# Antibody Fv variants against an antibiotic biosynthesis monooxygenase

The target was an antibiotic biosynthesis monooxygenase from Flavobacteriia.

Target sequence: MNNLPEKPAYAVLFISEREVDPAPEGYPEMDDATMKEVSTIEGFIGFDVARTGKDGIFISYWRNVKAIEEWKHNKLHKAAKAEGHARWYDAYRTVICKIEHFDDFRRK

Starting Fv sequence: VH: QVQLQESGPGLVKPSETLSLTCTVSGFSVSDSDWHWVRQAPGKGLEWLGVIYGDGSTDYNTPFTSRLTISVDTSKNQFSLKLSSVTAADTAVYYCARKKKNALAHWGQGTLVTVSS VL: EIVLTQSPDFQSVTPKEKVTITCRASQSVGYMLHWYQQKPDQSPKLLIKHVDILESGIPSRFSGSGSGTDFTLTINSLEAEDAATYYCQQGQSLPLTFGQGTKLEIK

Co-folded model of the target and the binder:
Amino acid sequence: MNNLPEKPAYAVLFISEREVDPAPEGYPEMDDATMKEVSTIEGFIGFDVARTGKDGIFISYWRNVKAIEEWKHNKLHKAAKAEGHARWYDAYRTVICKIEHFDDFRRK
Amino acid sequence: QVQLQESGPGLVKPSETLSLTCTVSGFSVSDSDWHWVRQAPGKGLEWLGVIYGDGSTDYNTPFTSRLTISVDTSKNQFSLKLSSVTAADTAVYYCARKKKNALAHWGQGTLVTVSS
Amino acid sequence: EIVLTQSPDFQSVTPKEKVTITCRASQSVGYMLHWYQQKPDQSPKLLIKHVDILESGIPSRFSGSGSGTDFTLTINSLEAEDAATYYCQQGQSLPLTFGQGTKLEIK
Repeated sequence: MNNLPEKPAYAVLFISEREVDPAPEGYPEMDDATMKEVSTIEGFIGFDVARTGKDGIFISYWRNVKAIEEWKHNKLHKAAKAEGHARWYDAYRTVICKIEHFDDFRRK
Repeated sequence: QVQLQESGPGLVKPSETLSLTCTVSGFSVSDSDWHWVRQAPGKGLEWLGVIYGDGSTDYNTPFTSRLTISVDTSKNQFSLKLSSVTAADTAVYYCARKKKNALAHWGQGTLVTVSS
Repeated sequence: EIVLTQSPDFQSVTPKEKVTITCRASQSVGYMLHWYQQKPDQSPKLLIKHVDILESGIPSRFSGSGSGTDFTLTINSLEAEDAATYYCQQGQSLPLTFGQGTKLEIK
């Protein structure tokens, strides 16, 4: 679980089943490229990820809807989504949530 | 185009409150994240805190009880108050603007000396 | 808190030579690693953002590389005006933290 550099107002959940474990061909390279690209989006805060076999949950944290919309229309991100739809994922779900409460704990 | 200018007293007595203002020109103070960073003489950079466009703040842990960052949209300014100062608070204080998740714009800095 | 450790603390270098400065993070900072230049009596200036993206107006002799926890700032063919202190900074986690700095002097 990653520390966040600020309190988020929105979370975007991407829940997926990939076609193969540990990863489809080309997936690690595109995943790395999109993580670098999203880091430059004003209002992107951070993410959490968990994977078990082919199943994955990716949560991105955002300051506002404007930032989410900028990322949605980002050219690299759109290319990654097209590749995912065509080849990498057997199924996926995207959920955009407004955060009503946020709290953190980490044991020393 | 974006310009930041720190202002405030250069000398503050121990136990009193250090108060600084950053005046922003070329950009609206309500449309970005604004940071305070300080540098003790001959030392490195220390992040103090941030005020976000919605007015919320985050402070570095050692300063949570003494630091207040605030914004005045009518003057296009943001400010820092640090209470109960000691000689250890002597530093150059910088205001900075975060753009695309990096501190892209910095004020020129102002030296504040804490001394009797 | 994420600790950034730079190496070396100080380096005296000859003009036109290549300079390499490293920054090691105590845990992964992803691509939230930035480099700043500070000349004497001046404010810090952003050089490189997100590991390897040159800020507008920065000479192409500056470059960055690395990933995760290990990062490098490189100055190819050092110029006299590059005498300064260099800081890495992470934005992955609060508090934002800086490396201790690397001072470059010109012989």

None of these binders was made or assayed, and all structures and binding outcomes are computed predictions.

## Trial 1: heavy N101R

The mutation was N to R at heavy position 101 (numbering each chain sequentially), in CDR-H3. The asparagine had hydrogen-bonded to the backbone of target S39 and I41. By the score, the variant was inferior to the starting design, which remained the parent sequence. Arginine could not be placed reliably, and may have been too long for a position so near the target backbone.

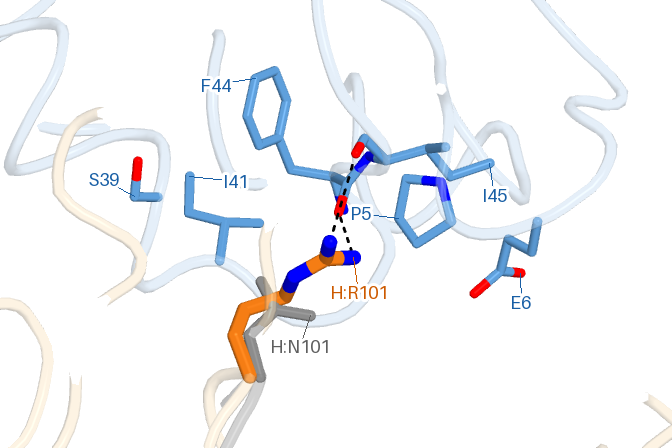
Heavy N101R, with the old side chain in gray, the new one in orange, and target P5, E6, S39, I41, F44 and I45 in blue. Only one of the repeated predictions is pictured each time, with dashes for its possible hydrogen bonds; a bond that most other predictions lack is treated as absent in the text.

## Trial 2: light S93L

S to L at light position 93, in CDR-L3, replaced a serine that hydrogen-bonded to target N3. The result was inferior by the score and was dropped. No dependable pose emerged. Leucine lacks a hydroxyl, and its hydrophobic bulk may have been a poor neighbor for the polar target residue.

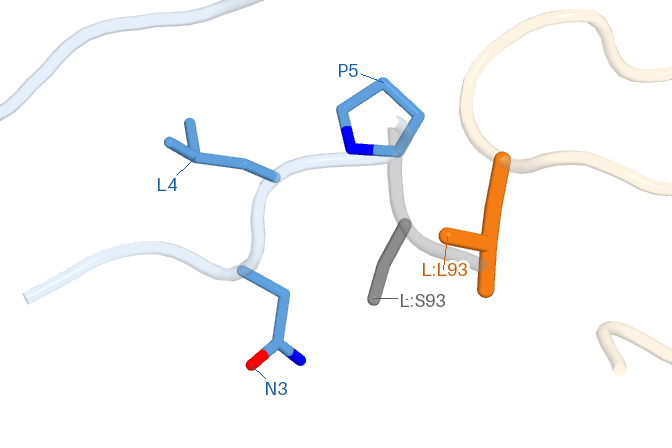
Light S93L beside target N3, L4 and P5.

## Trial 3: light G91Y and Q92M

Two CDR-L3 mutations came together: G to Y at light position 91 and Q to M at light position 92. The glycine had grazed target P5, and the glutamine had brushed target N3, L4 and P5. The pair proved inferior by the score, so the parent sequence stood. The modelled pose was uncertain. Crowding by the tyrosine ring was one possible cause, but neither mutation was tried alone.

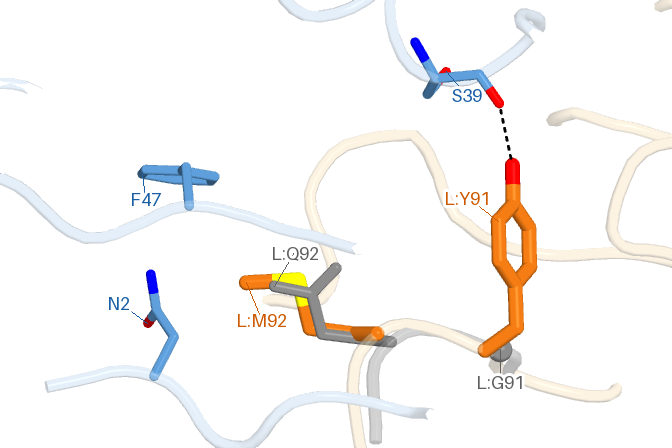
Light G91Y and Q92M with target N2, S39 and F47.

## Trial 4: heavy K100R

This trial changed K to R at heavy position 100, in CDR-H3. The lysine had hydrogen-bonded to target E42 through its own backbone. The variant was superior by the score and became the parent sequence.

Arginine kept that bond, packed against target T40 and E42, hydrogen-bonded to the T40 backbone and formed a salt bridge with target E70. Light Y31 also gained packing against target M35. Since the charge was unchanged, the benefit probably came from the longer reach of arginine and its flat guanidinium group, which can donate hydrogen bonds in several directions.

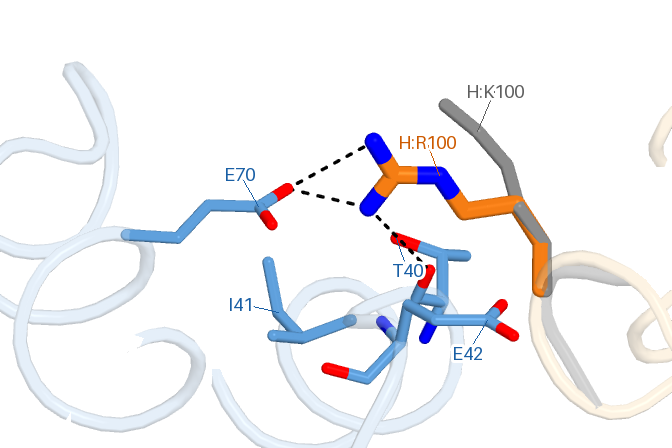
Heavy K100R near target T40, I41, E42 and E70.

## Trial 5: heavy N101I

N to I at heavy position 101 replaced the amide bonded to the backbone of target S39 and I41. Far inferior by the score, the variant was set aside. Its contacts could not be assigned with confidence. A branched hydrocarbon side chain cannot hydrogen-bond, so it likely left those backbone groups without a partner.

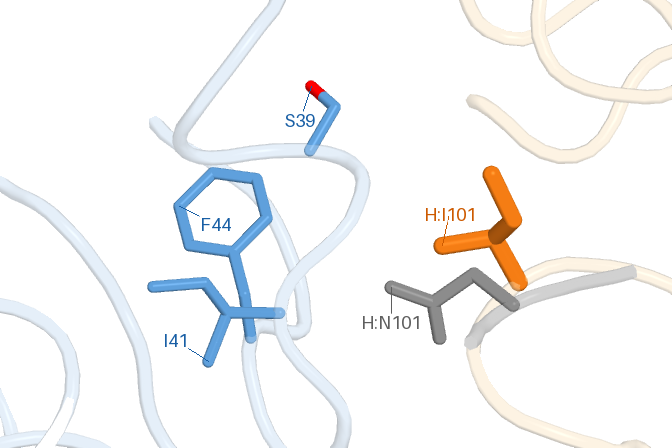
Heavy N101I alongside target S39, I41 and F44.

## Trial 6: light M32W

In CDR-L1, the mutation was M to W at light position 32, where methionine had rested against target S39 and F44. The score marked this variant as far inferior, and methionine stayed. The model gave no trustworthy arrangement. A rigid indole may not have fitted the space occupied by a slim, flexible chain.

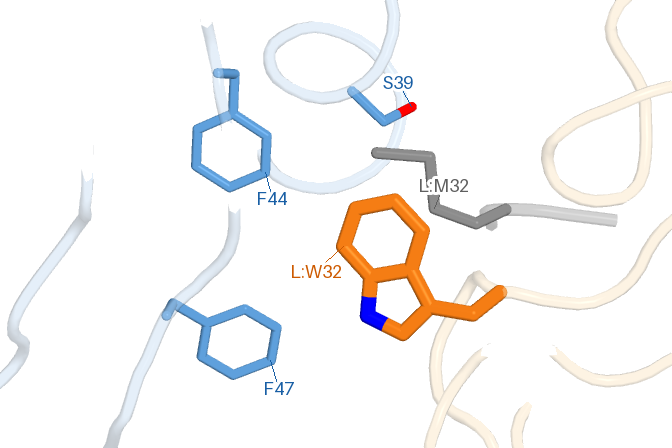
Light M32W with target S39, F44 and F47.

## Trial 7: heavy R100Y and light Y31E

R to Y at heavy position 100 was combined with Y to E at light position 31, in CDR-L1. The arginine had engaged target T40, E42 and E70. The tyrosine had hydrogen-bonded to target D32 and lain against D32, M35 and K36 on a target helix.

The combination was far inferior by the score and was rejected. No reliable pose was obtained. Losing the salt bridge to target E70 and bringing a negative charge toward target D32 were both plausible causes, which this trial could not separate.

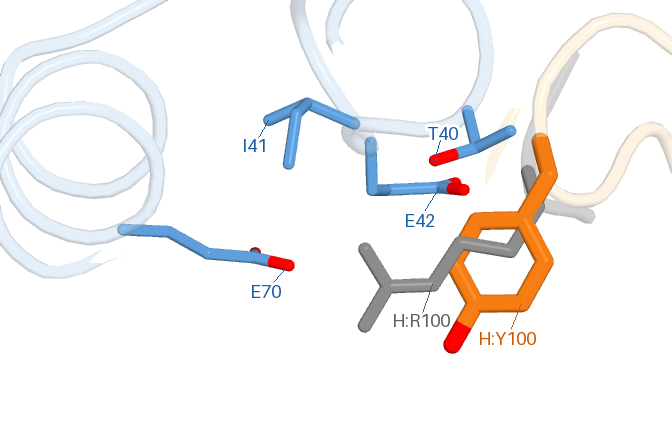
Heavy R100Y laid onto the parent sequence's pose, with target T40, I41, E42 and E70.

## Trial 8: light Y31L

Y to L at light position 31 exchanged the ring contacting target D32, M35 and K36 for a smaller aliphatic group. The parent sequence was retained, as leucine was far inferior by the score. Although its placement was unclear, the result suggested that hydrophobicity alone could not stand in for tyrosine's broad ring and hydroxyl.

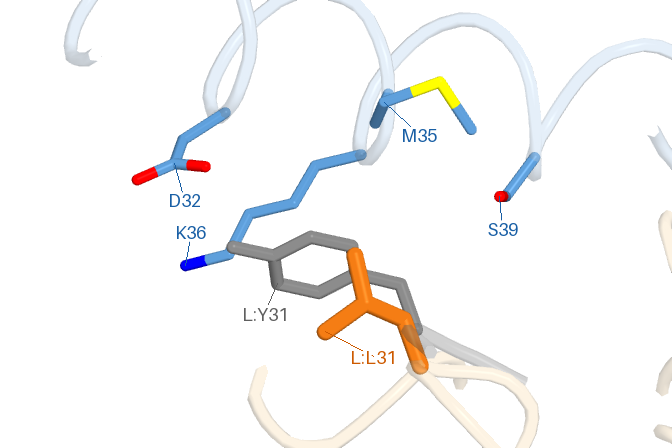
Light Y31L beside target D32, M35, K36 and S39.

## Trial 9: heavy R100I

The mutation R to I at heavy position 100 replaced the side chain that reached the target T40 backbone and target E70. By the score it was far inferior, and arginine was kept. The complex was not modelled with confidence. Short and uncharged, isoleucine presumably forfeited both polar interactions.

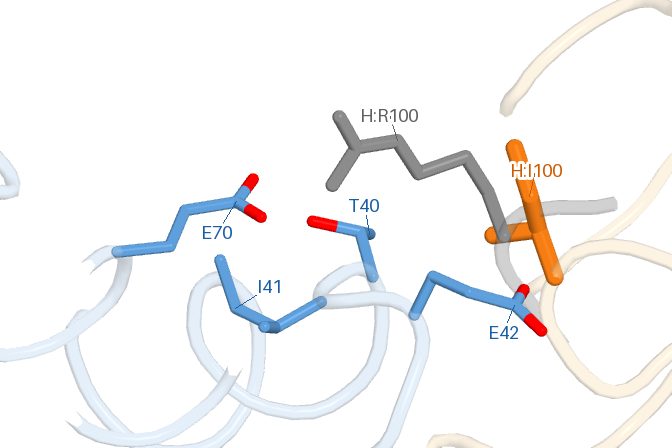
Heavy R100I among target T40, I41, E42 and E70.

## Trial 10: heavy G53I and light G91I

This trial paired G to I at heavy position 53, in CDR-H2, with G to I at light position 91. The heavy glycine had made no consistent target contact, and the light one had only skimmed target P5. Together they were superior by the score, and both entered the parent sequence.

Heavy I53 made glancing contact with target R63, light I91 still only skimmed target P5, and heavy N101 lost its bond to the target I41 backbone. These contacts did not explain the gain. Replacing glycines may have stiffened the loops, but neither mutation could be credited individually.

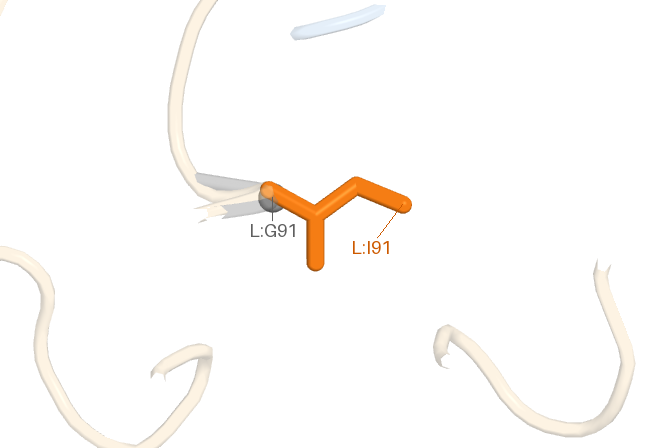
Light G91I, with no target residue near enough to be drawn.

## Trial 11: light Y31R

Y to R at light position 31 put a positive charge where tyrosine had bonded to target D32 and packed along its helix. The variant came out far inferior by the score and was discarded. No convincing pose was found. Arginine could in principle pair with target D32, but nearby target K36 may have repelled it, and like leucine it lacked the aromatic ring.

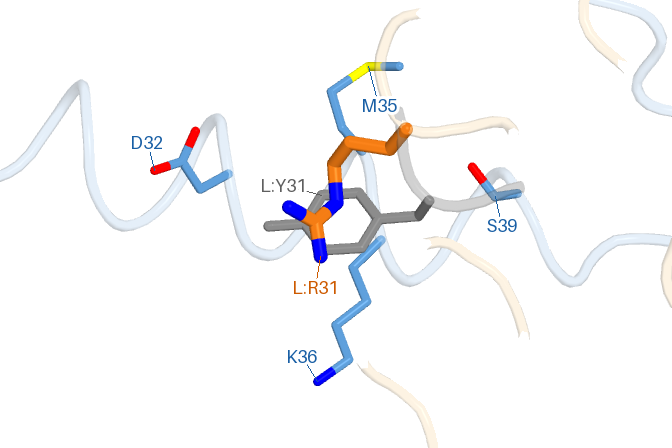
Light Y31R with target D32, M35, K36 and S39.

## Trial 12: heavy N101D

The mutation was N to D at heavy position 101, whose asparagine now hydrogen-bonded to the backbone of target S39 and F44. Aspartate was far inferior by the score and was not adopted. Its contacts remained unresolved. It is nearly the same shape as asparagine, but is negative and lacks the NH2 donor, which suggested that this position needed to donate hydrogen bonds to backbone carbonyls.

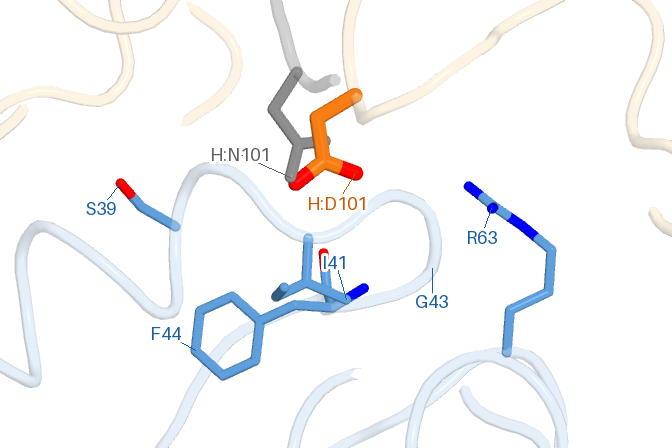
Heavy N101D near target S39, I41, G43, F44 and R63.

## Trial 13: light M32T and L94W

M to T at light position 32 accompanied L to W at light position 94, in CDR-L3. The methionine had packed against target S39 and F44, and the leucine against target P5. Inferior by the score, the pair left the parent sequence unchanged.

Light W94 still lay against target P5 and added hydrogen bonds from its backbone to target N3, but light T32 only grazed target S39. Heavy N101 lost its bond to the target F44 backbone, and heavy D33 came near the like charge of target E42. The losses around target S39 and F44 may have outweighed the new bonds.

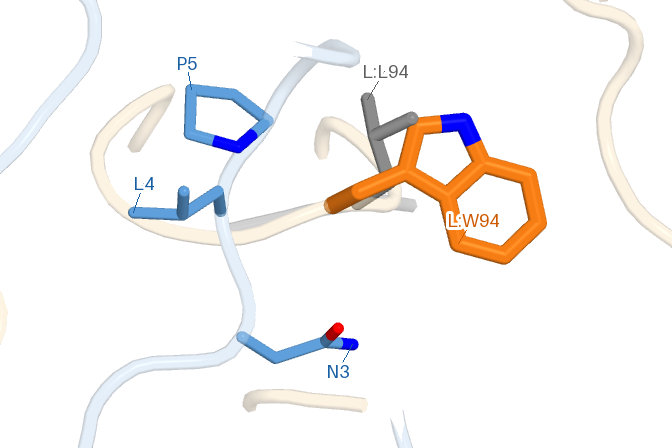
Light L94W beside target N3, L4 and P5.

## Trial 14: heavy D33W and R100Q

D to W at heavy position 33, in CDR-H1, was tried with R to Q at heavy position 100. The aspartate had formed a salt bridge with target R63 while sitting near the negative target E6, and the arginine had contacted target T40, E42 and E70. The score rated the variant far inferior, and neither mutation was kept. The pose was too uncertain to interpret. Removing the charges behind both salt bridges was a likely cause, and tryptophan's bulk may have contributed.

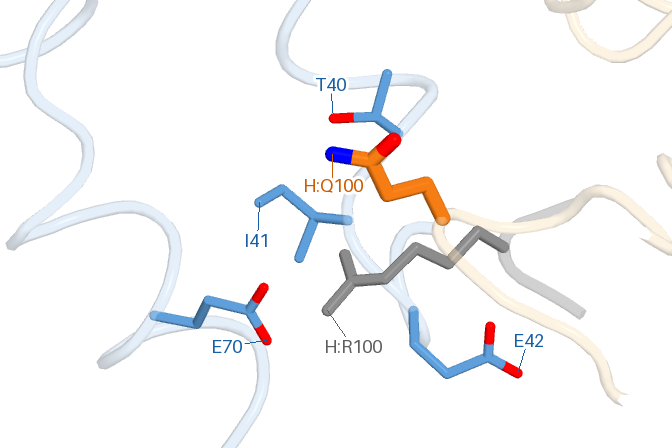
Heavy R100Q with target T40, I41, E42 and E70.

## Trial 15: heavy N101F

N to F at heavy position 101 substituted a phenyl ring for the amide bonded to the backbone of target S39 and F44. This was far inferior by the score, so asparagine remained. The ring could not be positioned confidently. Like the other replacements here, it probably failed to supply a compact hydrogen-bond donor.

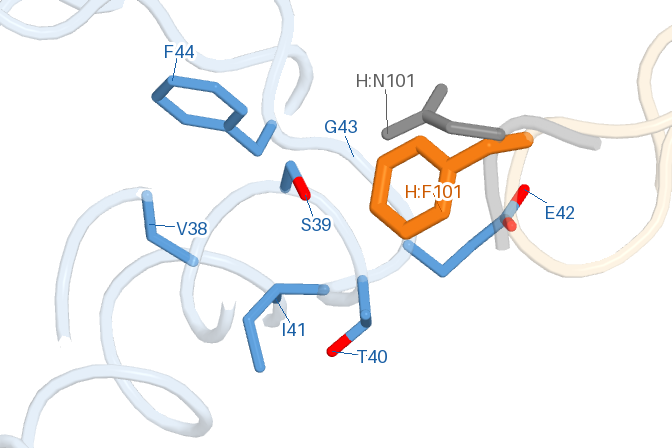
Heavy N101F along the target stretch from V38 to F44.

## Trial 16: heavy Y52R

In CDR-H2, the mutation was Y to R at heavy position 52. The tyrosine had hydrogen-bonded to the target P5 backbone and packed against target E6. Superior by the score, this variant became the parent sequence.

Arginine preserved both interactions and added a salt bridge with target E6. That pairing apparently outweighed its closeness to the positive target R63 and the loss of the bond between light S93 and target N3.

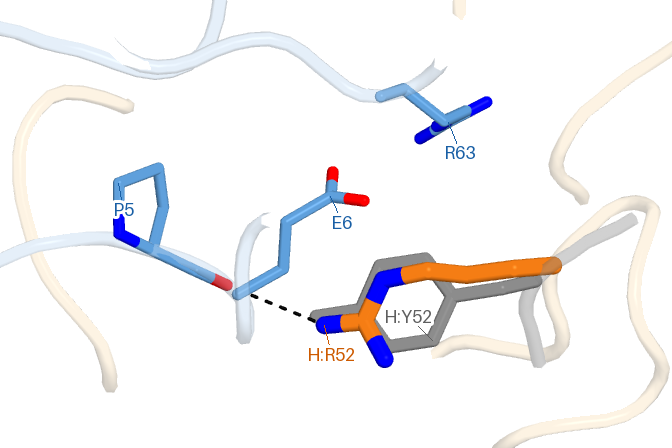
Heavy Y52R with target P5, E6 and R63.

## The final design

The best design came from trial 16 and carried heavy Y52R, G53I and K100R with light G91I. It was far superior to the start by the score, and its interface was predicted with moderate confidence.

Final sequence: VH: QVQLQESGPGLVKPSETLSLTCTVSGFSVSDSDWHWVRQAPGKGLEWLGVIRIDGSTDYNTPFTSRLTISVDTSKNQFSLKLSSVTAADTAVYYCARKKRNALAHWGQGTLVTVSS VL: EIVLTQSPDFQSVTPKEKVTITCRASQSVGYMLHWYQQKPDQSPKLLIKHVDILESGIPSRFSGSGSGTDFTLTINSLEAEDAATYYCQQIQSLPLTFGQGTKLEIK

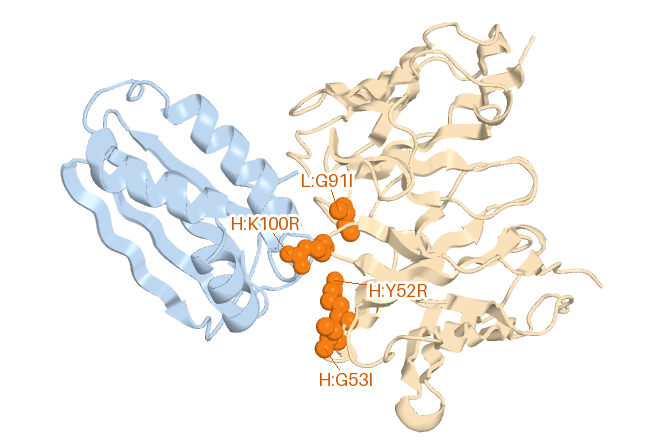
The whole final complex, with the target in pale blue, the binder in pale orange and the side chains that differ from the start as orange spheres.

## What this target wanted from a binder

The predictions favored arginine at heavy positions 52 and 100, where each combined packing, a hydrogen bond to the target backbone and a salt bridge to a target glutamate (E6 and E70, respectively). At heavy 101 they favored asparagine, a small neutral amide facing the backbone around target S39.

On the light chain, the predictions preferred tyrosine at 31 against the target helix bearing D32, M35 and K36, and flexible methionine at 32 against target S39 and F44. Isoleucines at heavy 53 and light 91 were supported only as a pair.

Other modelled contacts were never varied in isolation: salt bridges from heavy D33 to target R63 and from light D52 to target K36, and packing of light H50 against target S39 and T40 and of light L94 against target P5.

The predictions argued against charged or hydrophobic residues at heavy 101, giving up arginine at heavy 100, leucine or arginine at light 31, tryptophan at light 32 and leucine at light 93. Added positive charge was favored where it reached an acidic partner while preserving that position's existing contacts.